Biochemist: A loop threonine on our target, a C-type lysozyme inhibitor domain-containing protein from Bacteroidota, sits among side chains from both halves of an antibody Fv.

The target is: MRHTYLFVLLTFVATSISTSCIKEKETQPMSCVLETANAVFTEASIEVTYTLEVSGDYQVASFYYYDETGKVIIENPTGPSSITVALTNQKLLKAGAEGSVKTGAMKVSYTAQTNTNLYTGSDQCVQTTQ

The starting Fv is: VH: EVQLVESGGALVQPGRSLRLSCAASGFTFSYYAMHWVRQAPGKGLEWVSGITGSSSRTGYADSVKGRFTISRDNAKNSLYLQVNSLRAEDTALYYCVKLDLLNTGVKNEGYYLAYWGQGTLVTVSS VL: DIVMTQFPLSLPVTPGEPASISCRSSQSSPFSSSDKELDWYLQKPGQSPQLLIYLASNRASGVPDRFSGSGSGTDFTLKISRVEAEDVGVYYCMQNERWLTFGQGTRLEIK

The two are predicted to dock like this:
């Protein structure tokens, strides 16, 4: 698991420095398991945009979204992603991600705009200093 | 009233090719992902290949990659599997399968293998 | 490809007794605890496979409550609290996260 970061206390043999003063500000990584709420559209067709947004110190192990075959997984995405899928006839709208943030954020979302409805869902994981 | 009728299975020698077909009716064919699943005599189910409604994505089991090609013709409501370089281990009954959504608009939605054809038999024998 | 491994492959059971079938996925990350894309199918003799359990634990419509599914991550279990004669057939787990993969099947028989 890459979600846990062991806090390390350093000591100096050179006899004068308390390692607690040097290391007390280090933020530990926070584990993130993100999943949007499910939705099923009723229109004959839609275009849905699935988005992974990231900022700061993060690691994304996986990002997934749903198309008409089921879950589609992207392992170890290198940065933000945006994927537009054309869907027809009552398909599942859902996305998720797993990873960690130290000082930063991960967010997954979907948006589909039709003539009559707006379908959205999101989930996020945010850690700030202090 | 969903119907899936497979054809094109035959007895063939190793190294030969076949084209399997599945005629679909009773639903708007282009709206649905379709799969080929096979079952060797006395053996278990094995997923072979899948294709999206628009053919934008295809997938293959490792055992058939590079030898099999899935395709569809939405104007003819037909799914195809080109099976090349056939081997004895490809001997199986080949099913055409339609994926469908189990529940709509509620918690615990999922896709499942809703409709299966009767299968078409491919026998590869030296 | 994800490999799904079932245990046992053959399961003789006395009627009225419980049965348990295990399924293990070769990959842990797609099957996290919040992510239960694992289905169970039953193929009765001479029939097409029928859905029994979806999303690891939900019974499909018309499935008796003696059937239950559980598990997360890489390890999943199907349980039958009291096996009946009509339960004979081959049980398959199937992952639905990276295309599809079936387990080898577990043949349940009355002894």
């Amino acid at each position: 698991m890459r979600h846990t970061y062991l806090f390390v206390l350093l000591t100096f043999v050179a006899t004068s420095i308390s390692t607690s003063c040097i290391k007390e500000k280090e933020t530990q990584p926070m584990s993130c398991v993100l999943e949007t709420a499910n939705a099923v559209f009723t229109e004959a067709s839609i275009e849905v945009t699935y988005t992974l947004e990231v900022s700061g110190d993060y690691q994304v192990a996986s990002f997934y979204y749903y198309d008409e075959t089921g879950k589609v997984i992207i392992e170890n995405p290198t940065g933000p992603s945006s994927i537009t899928v054309a869907l027809t006839n009552q398909k599942l709208l859902k996305a998720g991600a797993e990873g960690s943030v130290k000082t930063g954020a991960m967010k997954v979302s979907y948006t589909a705009q039709t003539n009559t409805n707006l379908y959205t869902g999101s989930d996020q994981c945010v850690q700030t200093t202090q | 009233e969903v119907q899936l009728v497979e054809s094109g299975g035959a007895l063939v020698q190793p190294g030969r090719s076949l084209r399997l077909s599945c005629a679909a009716s009773g639903f708007t064919f282009s709206y649905y992902a379709m799969h080929w699943v096979r079952q060797a005599p006395g053996k278990g189910l094995e997923w072979v290949s899948g294709i999206t409604g628009s053919s934008s994505r295809t997938g293959y089991a490792d055992s058939v990659k590079g030898r099999f090609t899935i395709s569809r013709d939405n104007a003819k409501n037909s799914l195809y599997l080109q099976v090349n370089s056939l081997r004895a281990e490809d001997t199986a009954l080949y099913y055409c399968v339609k994926l469908d959504l189990l529940n709509t608009g509620v918690k615990n939605e999922g896709y499942y293998l809703a409709y299966w054809g009767q299968g078409t038999l491919v026998t590869v024998s030296s | 490809d994800i490999v799904m491994t079932q245990f046992p492959l053959s399961l003789p059971v006395t009627p009225g007794e419980p049965a348990s079938i295990s399924c293990r996925s070769s990959q842990s990350s797609p099957f996290s605890s919040s992510d239960k894309e694992l289905d169970w199918y039953l193929q009765k003799p001479g029939q097409s496979p029928q859905l029994l359990i979806y999303l690891a634990s939900n019974r499909a419509s018309g499935v008796p409550d003696r059937f239950s599914g559980s598990g997360s991550g890489t390890d999943f279990t199907l349980k039958i609290s009291r096996v009946e004669a009509e339960d004979v057939g081959v049980y398959y787990c199937m992952q639905n996260e990276r295309w599809l993969t079936f387990g080898q099947g577990t043949r349940l028989e009355i002894k």

Structural biologist: Every structure here is predicted, and the binding outcomes are computed from those structures rather than measured. Numbering is sequential along each chain. Binder residues carry VH or VL, and the rest are the target's. Each mutant is built on and compared with the baseline, the best design so far.

Biochemist: VH Thr52 rests against Glu68 and that threonine, Thr69, and VL Pro30 against Ile73. Would VH T52D with VL P30V hurt binding?

Structural biologist: Yes, it's predicted to hurt badly. No reliable pose emerges. An aspartate beside Asp67 and Glu68 may be repelled, but either substitution could be responsible.

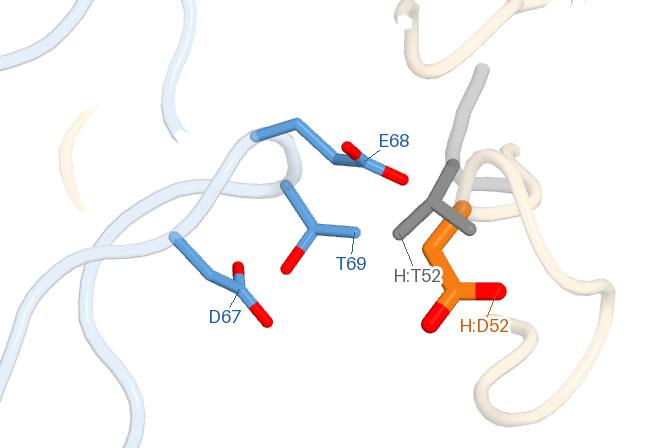
VH T52D near Asp67, Glu68 and Thr69, with the old side chain gray, the new one orange and target residues blue. Dashes in these pictures mark polar contacts in a single prediction; the text goes by what most predictions agree on, which may be fewer bonds.

Biochemist: Besides VL Pro30 on Ile73, that loop has VL Ser34 grazing Glu35. Is VL P30E with VL S34Q harmful or helpful?

Structural biologist: Harmful, by prediction. The binder's placement is uncertain, so contacts can't explain why.

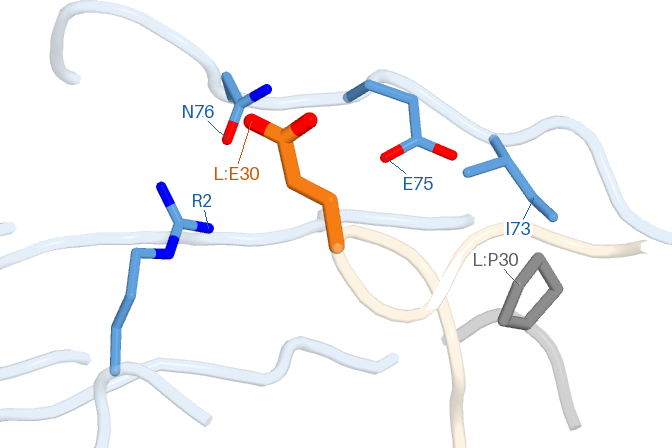
VL P30E laid onto the baseline pose, near Ile73, Glu75 and Asn76.

Biochemist: VL Leu100, in CDR-L3, has no lasting contact with the target. Is binding enhanced by VL L100R?

Structural biologist: Yes, predicted binding is greatly enhanced, and this becomes the baseline. The arginine hydrogen-bonds to the Thr69 backbone, probably supplying the reach and donor group that leucine lacks.

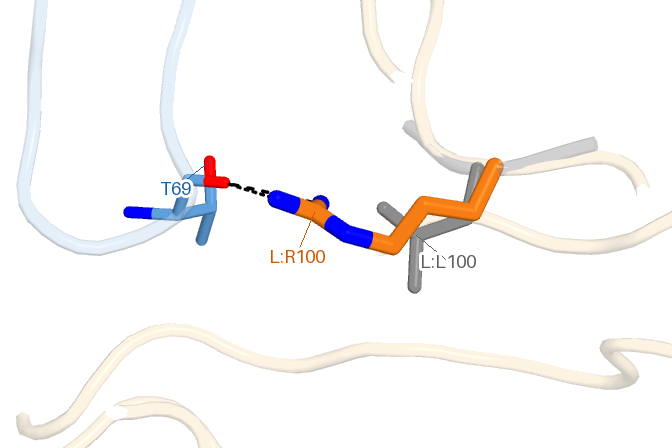
VL L100R beside Thr69.

Biochemist: VH Tyr111, in CDR-H3, hydrogen-bonds to the Asp67 and Leu92 backbones and lies against Glu68, Gly70, Lys91 and Leu92. VL Phe31 covers a patch including Ser62, Tyr64, Ile73 and Glu98. Does VH Y111D with VL F31R strengthen binding?

Structural biologist: No, modelled binding gets much weaker. The arginine forms a salt bridge with Glu98, but the aspartate holds nothing and the pose shifts. Losing either ring's packing could account for that.

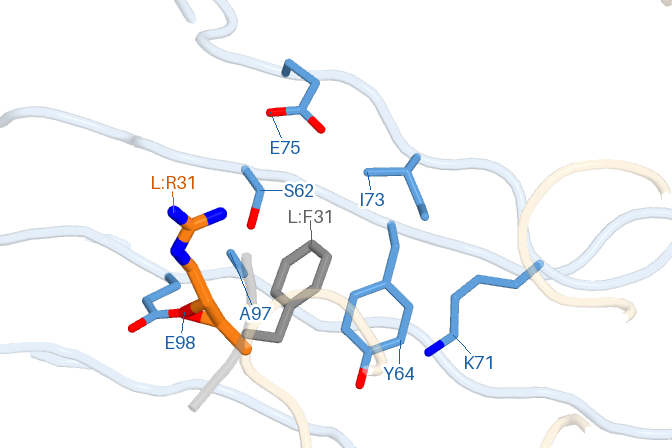
VL F31R among Ser62, Tyr64, Ile73 and Glu98.

Biochemist: VH Gly53 bonds to Glu68 through its backbone. Would VH G53Y hurt, together with VL F31W on that Ile73 patch?

Structural biologist: Yes, the predicted loss is large. The tyrosine keeps the bond and reaches Ala86 and Thr88, but the tryptophan only skims the patch, and VH Thr52 leaves Thr69. Extra bulk at either position may spoil the fit.

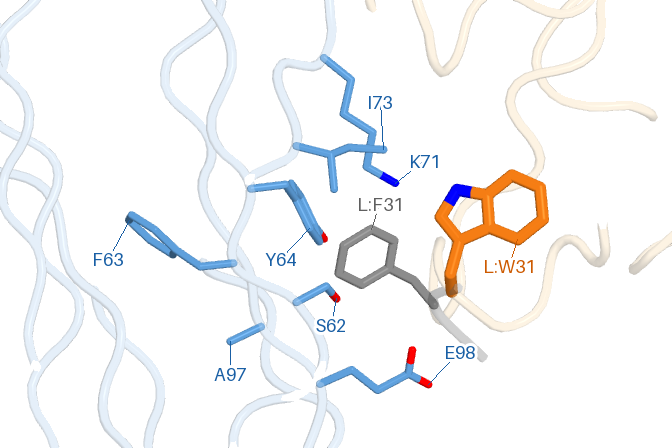
VL F31W among Ser62, Tyr64, Ile73 and Glu98.

Biochemist: VH Val106, in CDR-H3, makes no consistent contact. Is VH V106P harmful or helpful?

Structural biologist: Neither, apparently, in the prediction. Proline doesn't engage the target either, which may be why. The baseline keeps valine.

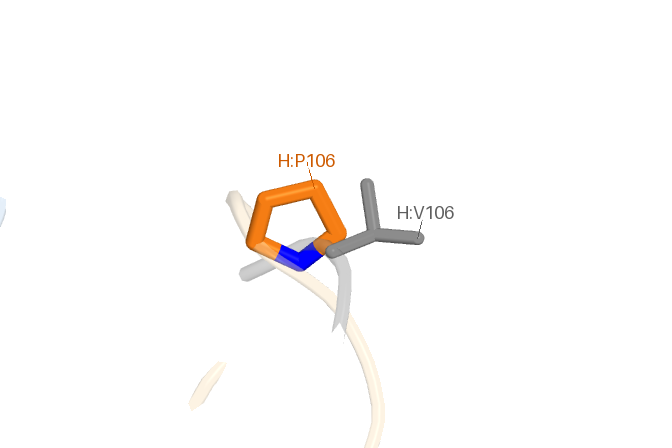
VH V106P, with no target residue close enough to draw.

Biochemist: VL Pro30 now only brushes Ser62, Ile73 and Glu98, and VL Ser33 grazes Val33, Glu35 and Glu98. Is binding enhanced by VL P30H with VL S33D?

Structural biologist: No, computed binding is sharply diminished. The histidine hardly reaches Glu98, the aspartate sits near Glu35, and VL Glu97 loses its salt bridge to Lys71. I suspect charge repulsion, an altered loop shape, or both.

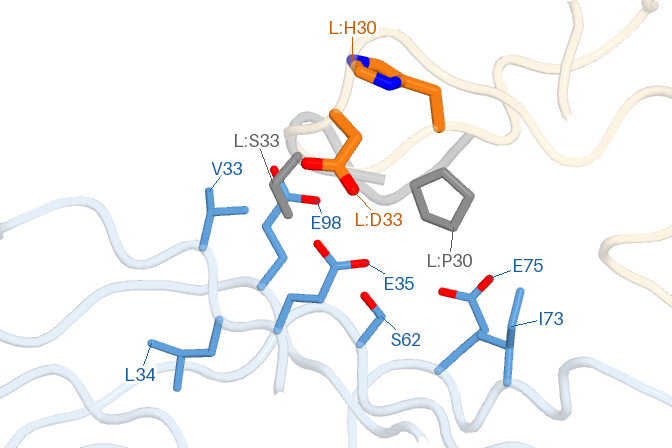
VL S33D and VL P30H near Val33, Glu35, Ile73 and Glu98.

Biochemist: VL Trp99 leans on Thr69. Does VL W99G strengthen binding?

Structural biologist: No, it's expected to get weaker. Glycine loses that contact, and new CDR-H3 contacts with Asn38, Val40 and Lys91 seemingly can't make up for the ring.

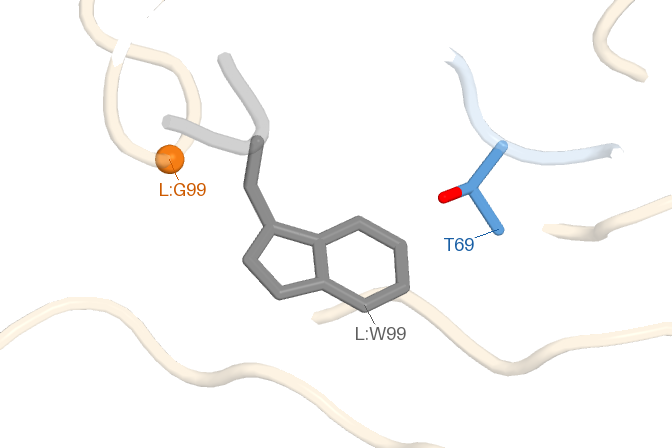
VL W99G beside Thr69.

Biochemist: VH Arg57, in CDR-H2, forms a salt bridge with Asp67, hydrogen-bonds to Thr69 and touches Val72. Would VH R57S hurt?

Structural biologist: Yes, it's predicted to hurt severely, leaving no trustworthy pose. Short, neutral serine presumably can't serve this acidic loop as arginine does.

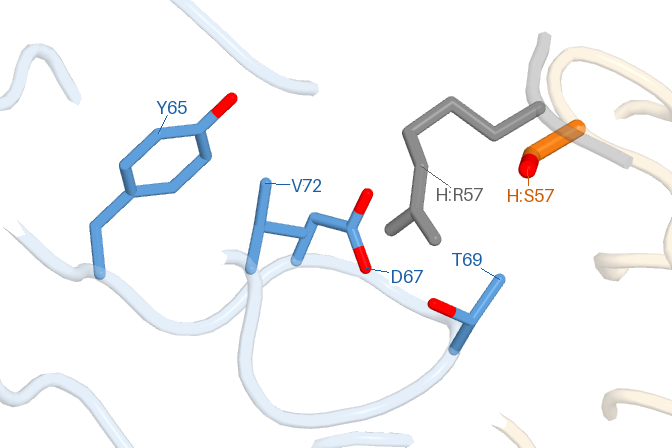
VH R57S near Asp67, Thr69 and Val72.

Biochemist: VH Tyr31, in CDR-H1, lies against Thr88 and Asn89, and its backbone bonds to Thr88 and Lys91. Is VH Y31N harmful or helpful?

Structural biologist: Neither, as modelled, so the baseline stands. Asparagine keeps both backbone bonds and the Thr88 packing, suggesting the ring is dispensable.

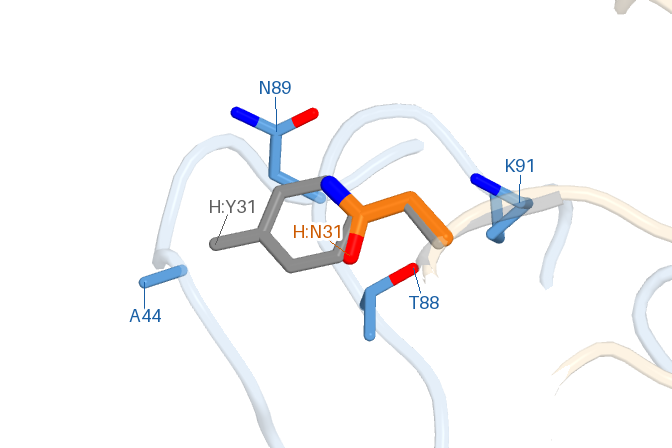
VH Y31N near Thr88, Asn89 and Lys91.

Biochemist: VL Arg98 rests on Ile73 and pairs with Glu75, while VH Tyr111 bridges the Asp67 and Leu92 backbones. Is binding enhanced by VH Y111H with VL R98F?

Structural biologist: No, predicted binding is diminished. The pose is different, with the histidine disengaged and the phenylalanine on Gln124 and Val126. Either original residue may help fix the orientation.

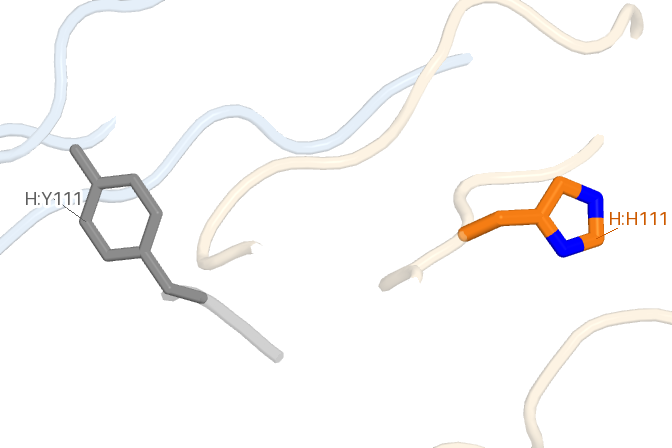
VH Y111H, with the old binder laid onto the new pose and no target residue close enough to draw.

Biochemist: Take that bridging tyrosine again, and VL Phe31 on the Ile73 patch. Does VH Y111F with VL F31L strengthen binding?

Structural biologist: No, computed binding gets far weaker, with no dependable pose. Phenylalanine lacks the hydroxyl for those backbone bonds, though the leucine may contribute too.

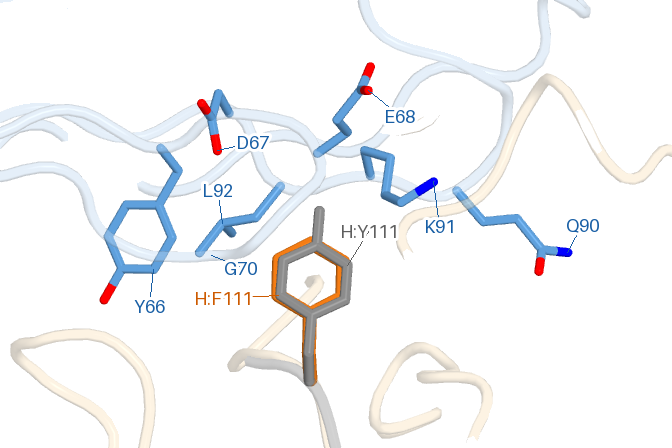
VH Y111F among Asp67, Gly70, Lys91 and Leu92.

Biochemist: VH Glu109 just grazes Leu92, and VH Val106 still has no regular partner. Would VH V106P with VH E109A hurt?

Structural biologist: No, it's predicted to help, actually, and both enter the baseline. The alanine and VH Leu101 settle against Leu92, and the proline's backbone bonds to Asn38, although VL Phe31 slips off its patch. Since proline alone changes little, a small nonpolar residue beside Leu92 probably matters, perhaps with the proline's help.

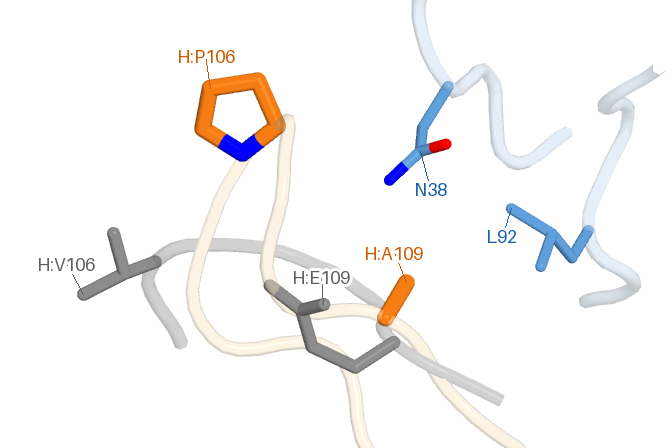
VH E109A and VH V106P near Asn38 and Leu92.

Biochemist: VH Ala33 fits against Glu68 and Thr69, and VL Phe31 now lacks a stable contact. Is VH A33L with VL F31W harmful or helpful?

Structural biologist: Very harmful, the prediction says. The tryptophan finds Ile73, but the pose shifts, the leucine scarcely meets Glu68, and VH Thr52 and VH Gly53 lose their hold on it. Leucine may crowd that loop, though its effect isn't isolated.

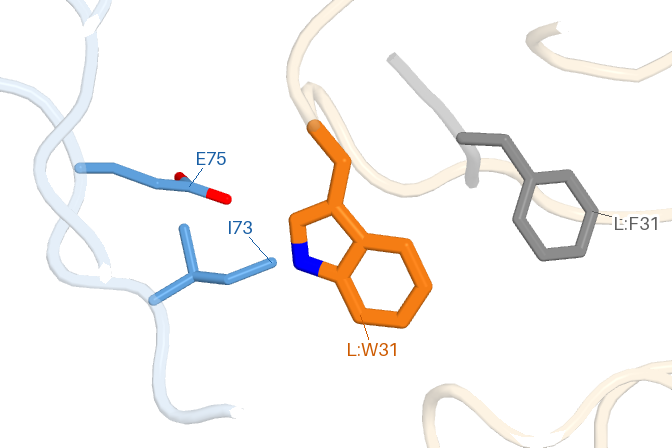
VL F31W near Ile73 and Glu75, with the old binder laid onto the new pose.

Biochemist: VH Tyr31 still meets Thr88, Asn89 and Lys91, and VL Arg98 holds Ile73 and Glu75. Is binding enhanced by VH Y31L with VL R98G?

Structural biologist: No, modelled binding is diminished. The glycine makes a backbone bond with Lys71 but gives up the Glu75 salt bridge. The leucine touches Thr88 without bonding to it. Either loss could matter.

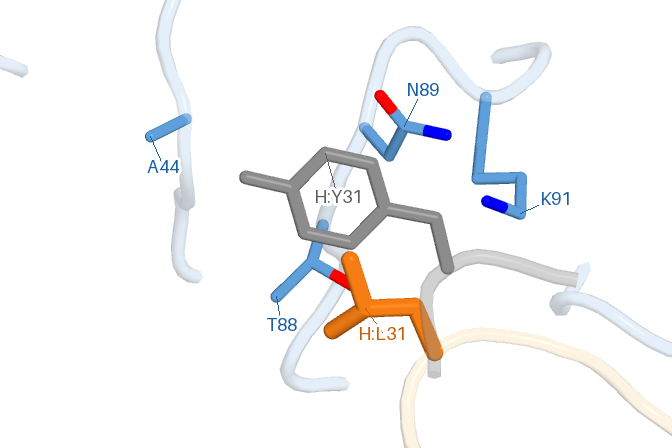
VH Y31L near Thr88, Asn89 and Lys91.

Biochemist: VH Tyr111 now nestles among Tyr66, Glu68, Gly70, Lys91 and Leu92, bonding to the Leu92 backbone. Does VH Y111I alone strengthen binding?

Structural biologist: No, it's expected to get much weaker. Isoleucine touches only Thr69. Spanning the two target loops seems to need tyrosine's long ring, and perhaps its hydroxyl.

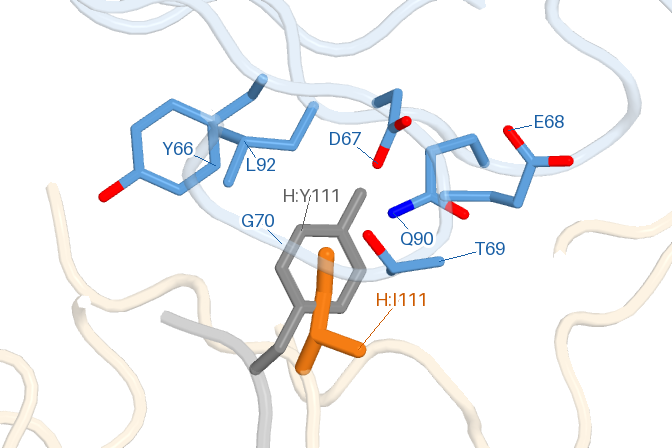
VH Y111I among Tyr66, Thr69, Gly70 and Leu92.

Biochemist: VL Asp35 hydrogen-bonds to Tyr66 and lies against Lys71, and VH Tyr31 remains on Thr88 and Asn89. Would VH Y31S with VL D35S hurt?

Structural biologist: No, it should help, going by the prediction, and both are kept. VH Ser31 hydrogen-bonds to Thr88 and Asn89 and retains the backbone bond to Lys91, while VL Ser35 only brushes Lys71. The gain may come from the new bonds, from less negative charge facing an acidic target, or from both.

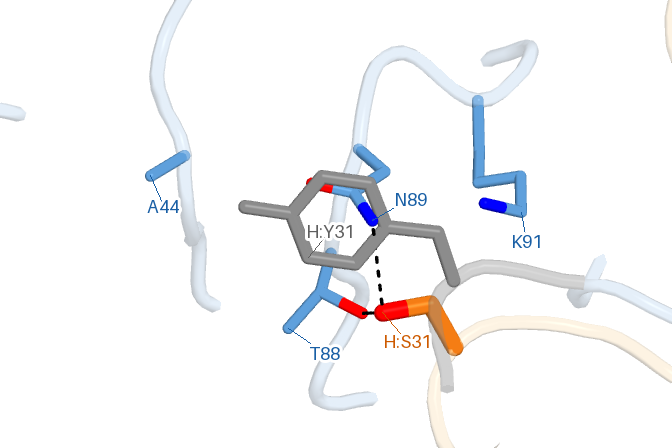
VH Y31S near Thr88, Asn89 and Lys91.

Biochemist: Which design comes out best overall?

Structural biologist: The one carrying VH Y31S, V106P and E109A with VL D35S and L100R. It's predicted to bind far better than the start, through a confidently modelled interface.

Its sequence is: VH: EVQLVESGGALVQPGRSLRLSCAASGFTFSSYAMHWVRQAPGKGLEWVSGITGSSSRTGYADSVKGRFTISRDNAKNSLYLQVNSLRAEDTALYYCVKLDLLNTGPKNAGYYLAYWGQGTLVTVSS VL: DIVMTQFPLSLPVTPGEPASISCRSSQSSPFSSSSKELDWYLQKPGQSPQLLIYLASNRASGVPDRFSGSGSGTDFTLKISRVEAEDVGVYYCMQNERWRTFGQGTRLEIK

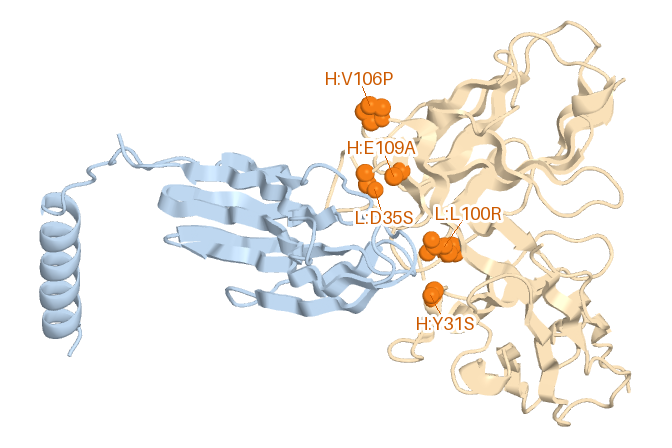
The final complex, with the target pale blue, the binder pale orange and side chains that differ from the start as orange spheres.

Biochemist: So what does this target want from a binder?

Structural biologist: The predictions favor enclosing the loop from Asp67 to Gly70. Single substitutions support VH Arg57 for Asp67, VL Arg100 for the Thr69 backbone, VL Trp99 against Thr69, and VH Tyr111 between that loop and Leu92.

Paired substitutions give less certain support to compact VH Ala33, VH Thr52 and VH Gly53 beside Glu68, and to positive VL Arg98 opposite Glu75. They also favor VH Pro106 with VH Ala109, and VH Ser31 with VL Ser35. VL Glu37 and VL Glu97 meet Tyr66 and Lys71, but no mutant tests them.

The predictions argue against shortening the side chains that grip the Thr69 loop or replacing VH Tyr111. More tentatively, they disfavor adding bulk beside Glu68, placing acids near the target's Asp67, Glu68 or Glu35, and changing VL Pro30 or VL Phe31.